Sequence changes in a minibinder against a carboxypeptidase regulatory-like domain-containing protein

The target was a carboxypeptidase regulatory-like domain-containing protein from Planctomycetia.

Target sequence: MRSMIRHNQWIGVVAIGLAAMLAGCGKSLPATSPVEGYVTFDGKPLEDATVIFVSGNANMSNGEVALGKTDPQGKFILTTFVGGEADVKGAMPGSYQVTISKMVPPSGMALDKYLAMVEAYNKKVEQGEMVSAEQAPPPMVESLPGKYSAAGTTKLTAEVKQGEANEIKFDLDK

Starting sequence of the 82-residue minibinder: QELLRLFLKDPRVTPYIRRIIYRILRRLDVDESDPDYEEIVNDVLEEVLKHLPNPYNIKNTREFYRFIFFRVLEYLDKRRQQ

Computed backbone of the complex, before any changes:
Amino acid sequence: MRSMIRHNQWIGVVAIGLAAMLAGCGKSLPATSPVEGYVTFDGKPLEDATVIFVSGNANMSNGEVALGKTDPQGKFILTTFVGGEADVKGAMPGSYQVTISKMVPPSGMALDKYLAMVEAYNKKVEQGEMVSAEQAPPPMVESLPGKYSAAGTTKLTAEVKQGEANEIKFDLDK
Amino acid sequence: QELLRLFLKDPRVTPYIRRIIYRILRRLDVDESDPDYEEIVNDVLEEVLKHLPNPYNIKNTREFYRFIFFRVLEYLDKRRQQ
């Protein structure tokens, strides 16, 4: 009775549920379709923008999220997030709301100056120095209009078709 | 309700959720160089824990990751629109 019954074995029921969450590695991957595309802003390729495809309700377990980042030619390739192991190439078939976002340093600050400020601040924090919010570099800001970059107001949509390569173009303007 | 309370008492749960949040933020190009990074992580963690569904109703780890991902997206959207 005594040593044969371990009270911490009841934690095993909870740990089984937690282990299932940790075991995202090696689970069967969703069946996606390839998705790539191009983004322009005022007729020019939009580099370093984050493209996010979202379907379903944010609180619903059946929602899908796929994302990509544009290269210097404005090209993006979507992957579906599966929990930080490896993303799955493509997106699930269906209809999506799309947001496109490009975060930049505030007030026209040069990127190299901004990164130097951030690096200096991060070193102080790592060294255990007491820092205030006023010492922090200002946060980056959204450079694109809310009609593209805000989930609540985006006008962008896309459809991903099963069993074929999908090529989708977004021509954005001010 | 009782199962959710037992789940949240496990000291491994919060670090596990934080690790997922870090991975999502990195995928969204928000990393440790953001001056608000730790505030973002802590605020998202709070939102996740407040709205965490019953863990026994989560069908698989992918659903759990998507739930957290949507909490991150919603938080960042609100933050950027201020």

All structures and binding outcomes were computational predictions, and none was confirmed by measurement.

In round 1, the binder changes R27A and P35Y were predicted to decrease affinity. Arg27, in helix 2, had lain against target Leu67, hydrogen-bonded to its backbone and to Thr79, and formed a salt bridge with Asp87. The binder's loop residue Pro35 had rested on target Pro137. The variant could not be placed reliably. Alanine cannot supply arginine's polar bonds, a plausible cost, although the changes were not separated. The starting design remained the current lead.

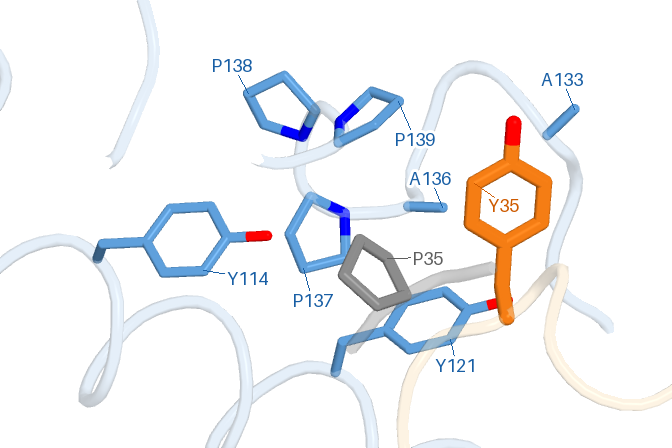
P35Y near target Tyr114, Tyr121 and Pro137, with the old side chain gray, the new one orange and target residues blue. In every panel, a dashed line is a polar contact in that particular model; the text follows the consensus of the predictions, so the two can differ.

For the R62W and R66Q variant in round 2, the interface was predicted to bind worse. Both helix 4 arginines had formed salt bridges with target Glu64, and binder Arg66 had also hydrogen-bonded to the target backbone at Ser61 and Gly63. No dependable binding mode emerged, possibly because both positive charges beside Glu64 had gone at once.

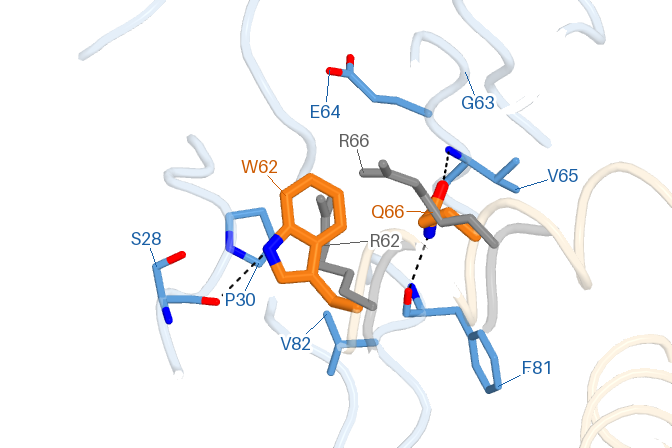
R62W and R66Q near target Pro30, Gly63, Glu64 and Val82.

In round 3, L6F with Y16M seemed not to matter for predicted binding and was not kept. In helix 2, Tyr16 had contacted target Leu22 and hydrogen-bonded to its backbone, whereas Met16 lay against target Leu18 and Met21. In helix 1, Phe6 newly reached target His7 and Ile11, and binder Leu3 met target Trp10. Extra contact along this largely hydrophobic stretch brought no net gain.

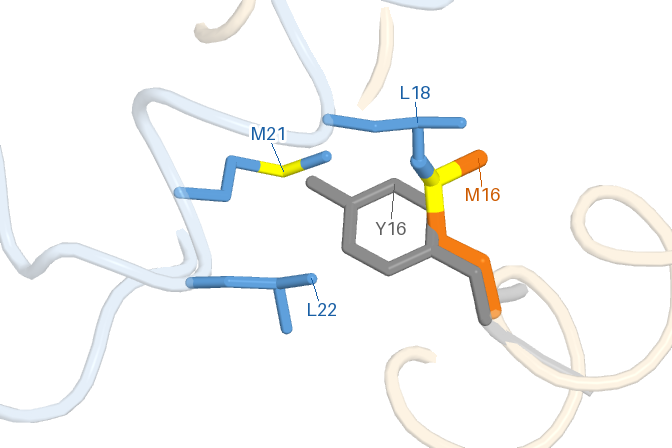
Y16M beside target Leu18, Met21 and Leu22.

With R12I and D77F in round 4, the binder was expected to be looser than the current lead. Arg12 in helix 2 had only grazed target Ala15, while Asp77 in helix 4 had touched target Ala150 and hydrogen-bonded to the Ala151 backbone. The variant's position was uncertain. Phenylalanine may have been too bulky for that target loop.

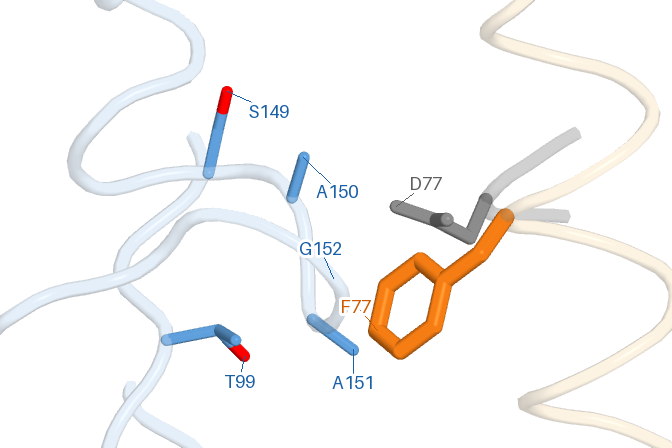
D77F beside target Ser149, Ala150 and Ala151.

In round 5, Y16V with E63T was computed to be strongly detrimental to binding. The changes removed the tyrosine that had bonded to target Leu22 and a helix 4 glutamate that had brushed target Ser61. No reliable complex was obtained. Both replacements are beta-branched and may have weakened their helices.

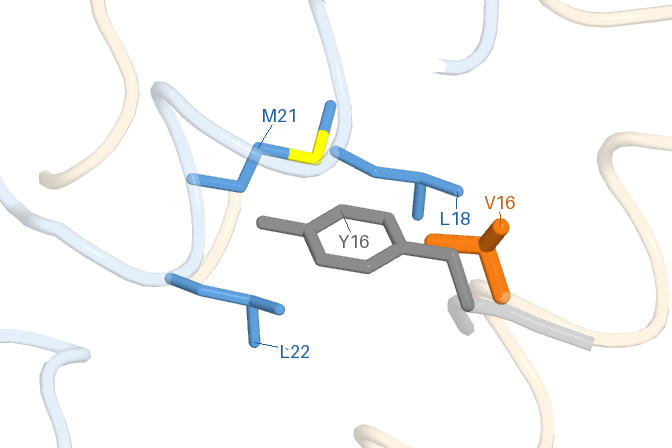
Y16V, made with E63T, beside target Leu18, Met21 and Leu22.

The Y16V and E63V variant of round 6 showed greatly reduced predicted binding and again lacked a trustworthy placement. Valine at binder position 63, formerly near target Ser61, lacks threonine's hydroxyl but keeps its branching. Since both rounds included Y16V, neither revealed which position was responsible.

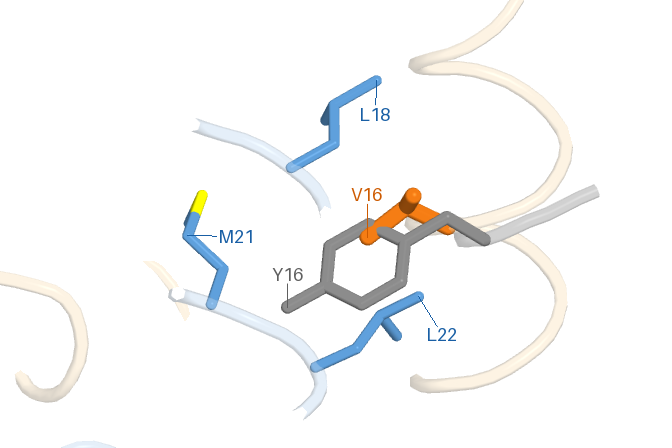
Y16V, made with E63V, beside target Leu18, Met21 and Leu22.

In round 7, Y16F and Y65T did not appreciably alter predicted affinity and were not adopted. Binder Phe16 lost the hydrogen bond but lay against target Met21 and Leu22, suggesting that the tyrosine hydroxyl was dispensable. In helix 4, Thr65 kept contact with target Phe81 and Gly83 but not Val82. A new bond from binder Thr61 to the target Met21 backbone may have offset these losses and others at target Asn122 and Met103.

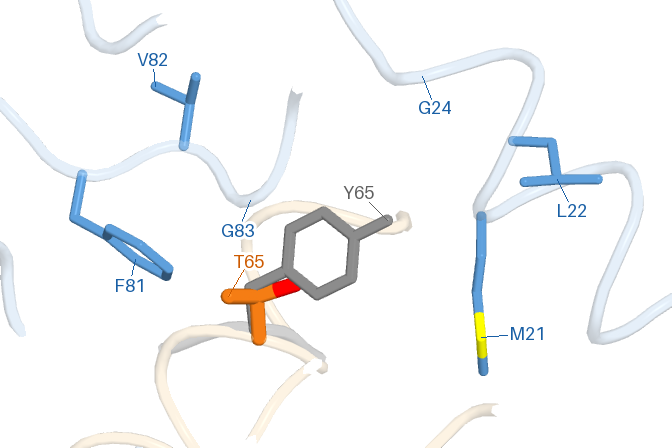
Y65T beside target Phe81, Val82 and Gly83.

For the R66N and L73V variant in round 8, the interface was predicted to bind far worse. Binder Arg66 had engaged the target loop from Ser61 to Glu64, whereas Leu73, further along helix 4, had only skimmed target Ile52 and Val54. The new contacts could not be established. Asparagine is short and uncharged, and this second setback involving Arg66 suggested that its reach and charge mattered.

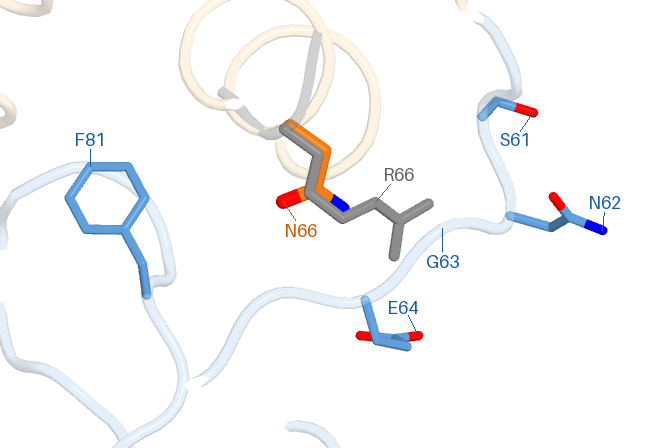
R66N, overlaid on the earlier design's pose, near target Ser61, Asn62, Gly63 and Glu64.

In round 9, D10L with D77I seemed to hurt predicted binding severely. The binder's loop residue Asp10 had made no lasting target contact, and an isoleucine side chain could not reproduce the Asp77 bond to target Ala151. Without a credible complex, poor fit at position 77 could not be distinguished from a disturbed binder loop.

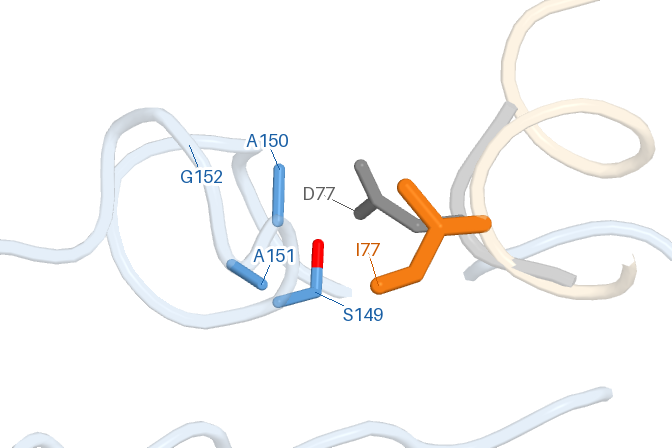
D77I beside target Ser149, Ala150 and Ala151.

With E63D and R80K in round 10, the binder was expected to be on par with the current lead, which was retained. Binder Asp63 kept the negative charge and faint contact with target Ser61. In helix 4, Lys80 preserved arginine's contact with target Met103, adding a salt bridge to Glu142 and hydrogen bonds to Ser101 and the Ser149 backbone. Binder Leu28 and Glu32, however, released target Ile52 and Asn122, perhaps cancelling the gain.

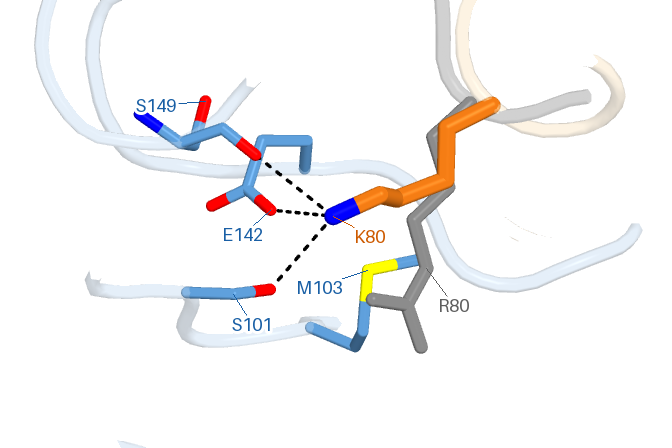
R80K among target Ser101, Met103, Glu142 and Ser149.

In round 11, F7Q with D77G was computed to be neutral for binding and was not carried forward. Position 7 in helix 1 had no persistent contact before or after. Gly77 gave up target Ala150 and Ala151, the binder shifted, and its Pro35 met target Val118. The Asp77 hydrogen bond thus appeared dispensable, so rounds 4 and 9 more likely reflected hydrophobic bulk or the accompanying changes.

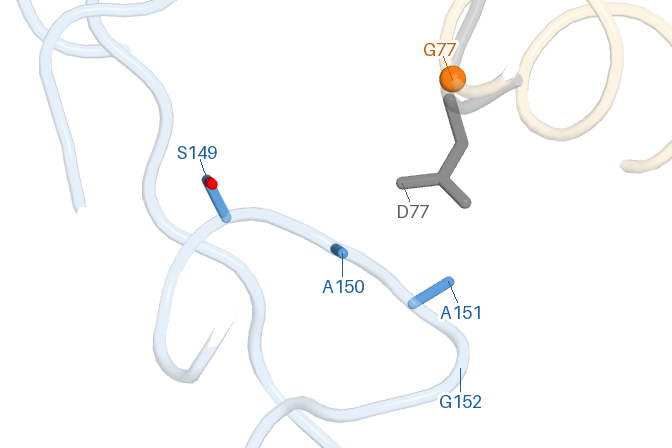
D77G beside target Ser149, Ala150 and Ala151.

The I24F and R27I variant of round 12 showed sharply reduced predicted binding, with no well-defined placement. In helix 2, Ile24 had rested on target Phe81, and Arg27 had bonded to target Leu67, Thr79 and Asp87. Losing that polar network, as in round 1, was one possible cause, and crowding by the larger Phe24 was another.

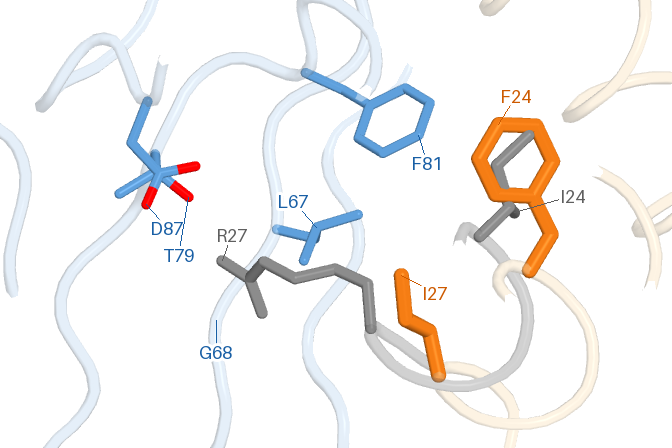
I24F and R27I near target Leu67, Thr79, Phe81 and Asp87.

In round 13, Y16K and F70N greatly increased predicted affinity, and the variant became the current lead. In helix 4, Phe70 had covered target Val54, Ala58, Gly63 and Val65. Asn70 instead met target Ser61 and Asn62 and hydrogen-bonded to the Gly63 backbone. Binder Arg66 moved a backbone bond from target Gly63 to Asn62, binder Leu73 gained target Val65, and binder Arg80 left target Met103. A small amide plausibly suited the loop's available backbone groups better than an aromatic ring. Binder Lys16 held no consistent contact, but its contribution could not be excluded.

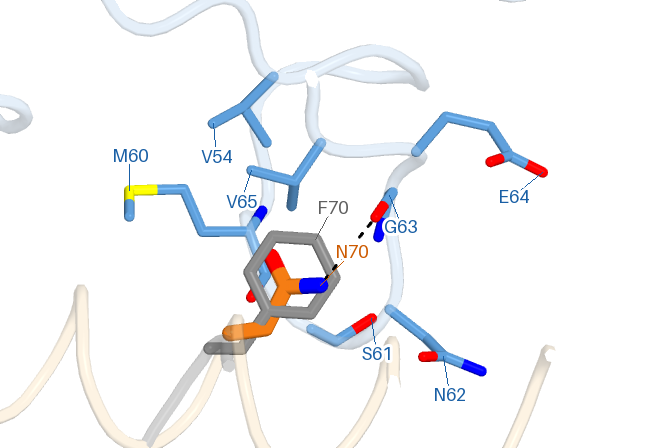
F70N near target Ser61, Asn62, Gly63 and Val65.

For the D34L and R62Y variant in round 14, the interface was predicted to bind better, and both changes joined the current lead. Binder Arg62 had touched target Pro30 and paired with Glu64. Tyr62 exchanged that salt bridge for a hydrogen bond and spread across target Pro30, Glu64, Thr80 and Val82, apparently suiting a patch both polar and hydrophobic. The binder's loop position 34, previously free of stable contact, now grazed target Tyr114. Binder Ile58, Asn60 and Glu63 also gained target Met21, Ser28 and Asn62, respectively. The contacts pointed toward Tyr62, although neither change was tested alone.

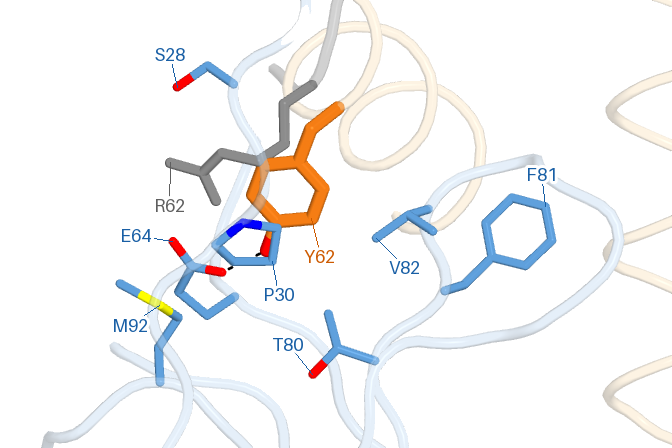
R62Y among target Pro30, Glu64, Thr80 and Val82.

In round 15, I24F with Y65T seemed to hurt predicted binding greatly. Binder Phe24 still met target Phe81, but Thr65 lost target Phe81 and Val82, keeping only Gly83. Contacts elsewhere with target Met21, Leu22 and Asn62 also lapsed. Because Y65T had been tolerated in round 7, the damage may have come from Phe24, from altering two neighbours of Phe81 together, or from the different background.

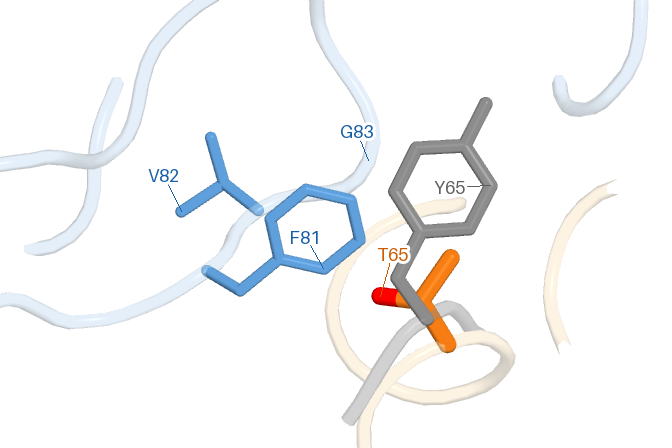
Y65T near target Phe81, Val82 and Gly83.

With the loop changes D31Y and S33Q in round 16, the binder was expected to match the current lead, which stayed in place. Unlike Asp31, Tyr31 settled against target Leu111, Leu115 and Met140. Binder Ser33 had brushed target Val118 and Asn122, whereas Gln33 bonded to Asn122 through its own backbone. The contacts did not explain the lack of benefit.

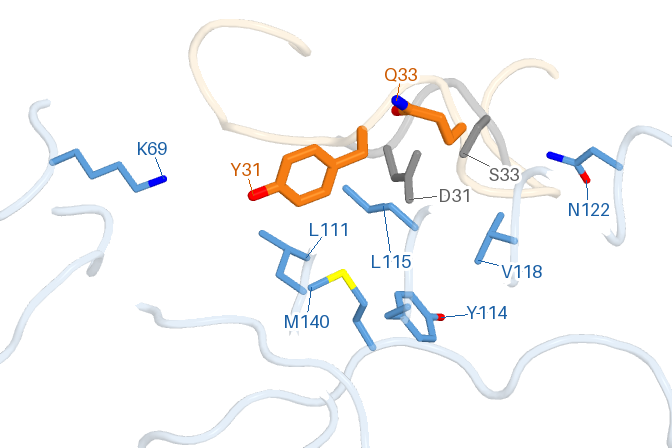
D31Y and S33Q near target Leu111, Leu115, Asn122 and Met140.

In round 17, R27F with F69A was computed to be highly detrimental to binding. Binder Phe27 lay across target Ala66, Leu67, Thr79, Thr80, Phe81 and Asp87 but lacked arginine's hydrogen bonds and salt bridge. In helix 4, Ala69 kept target Phe81 while losing Val65 and Leu67. Broader contact at position 27 apparently could not offset the combined loss of polar bonds and hydrophobic cover.

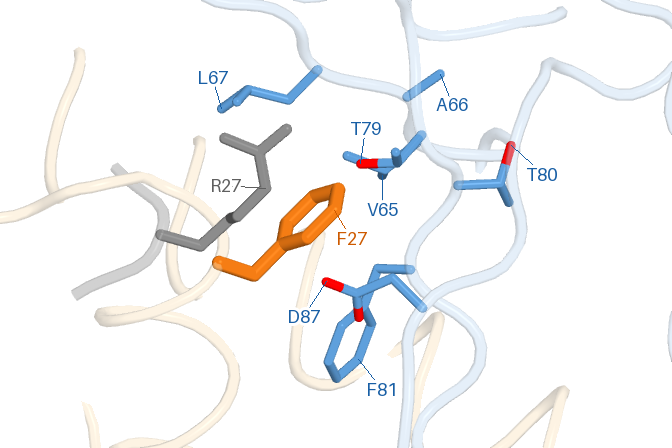
R27F among target Leu67, Thr79, Phe81 and Asp87.

The best design overall came from round 14 and carried Y16K, D34L, R62Y and F70N. It was predicted to bind far better than the starting design, with a confidently modelled interface in which binder Lys16 did reach target Leu22.

Final sequence: QELLRLFLKDPRVTPKIRRIIYRILRRLDVDESLPDYEEIVNDVLEEVLKHLPNPYNIKNTYEFYRFIFNRVLEYLDKRRQQ

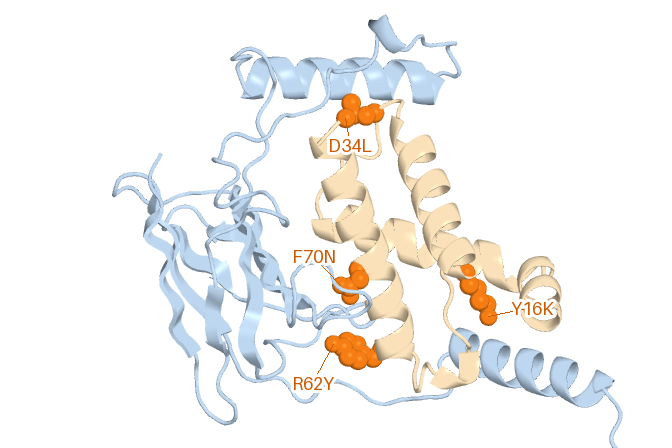
The whole final complex, with the target pale blue, the binder pale orange and side chains differing from the start as orange spheres.

Overall, the predictions favored an interface carried by binder helices 2 and 4. They favored arginine at position 27 facing target Thr79 and Asp87, and arginine at 66, a small amide at 70 and tyrosine at 62 along the target's Asn62 to Glu64 loop. Binder Ile24, Tyr65 and Phe69 supplied hydrophobic cover around target Phe81, while position 16 accepted methionine, phenylalanine or lysine. The predictions disfavored variants that replaced Arg27 or Arg66, enlarged Ile24, truncated Phe69, put bulky hydrophobic residues at 77, or combined beta-branched residues at 16 and 63. Added contacts from binder positions 6, 31 and 80 brought no net gain. Because every round paired two changes, these preferences for individual positions remained inferences.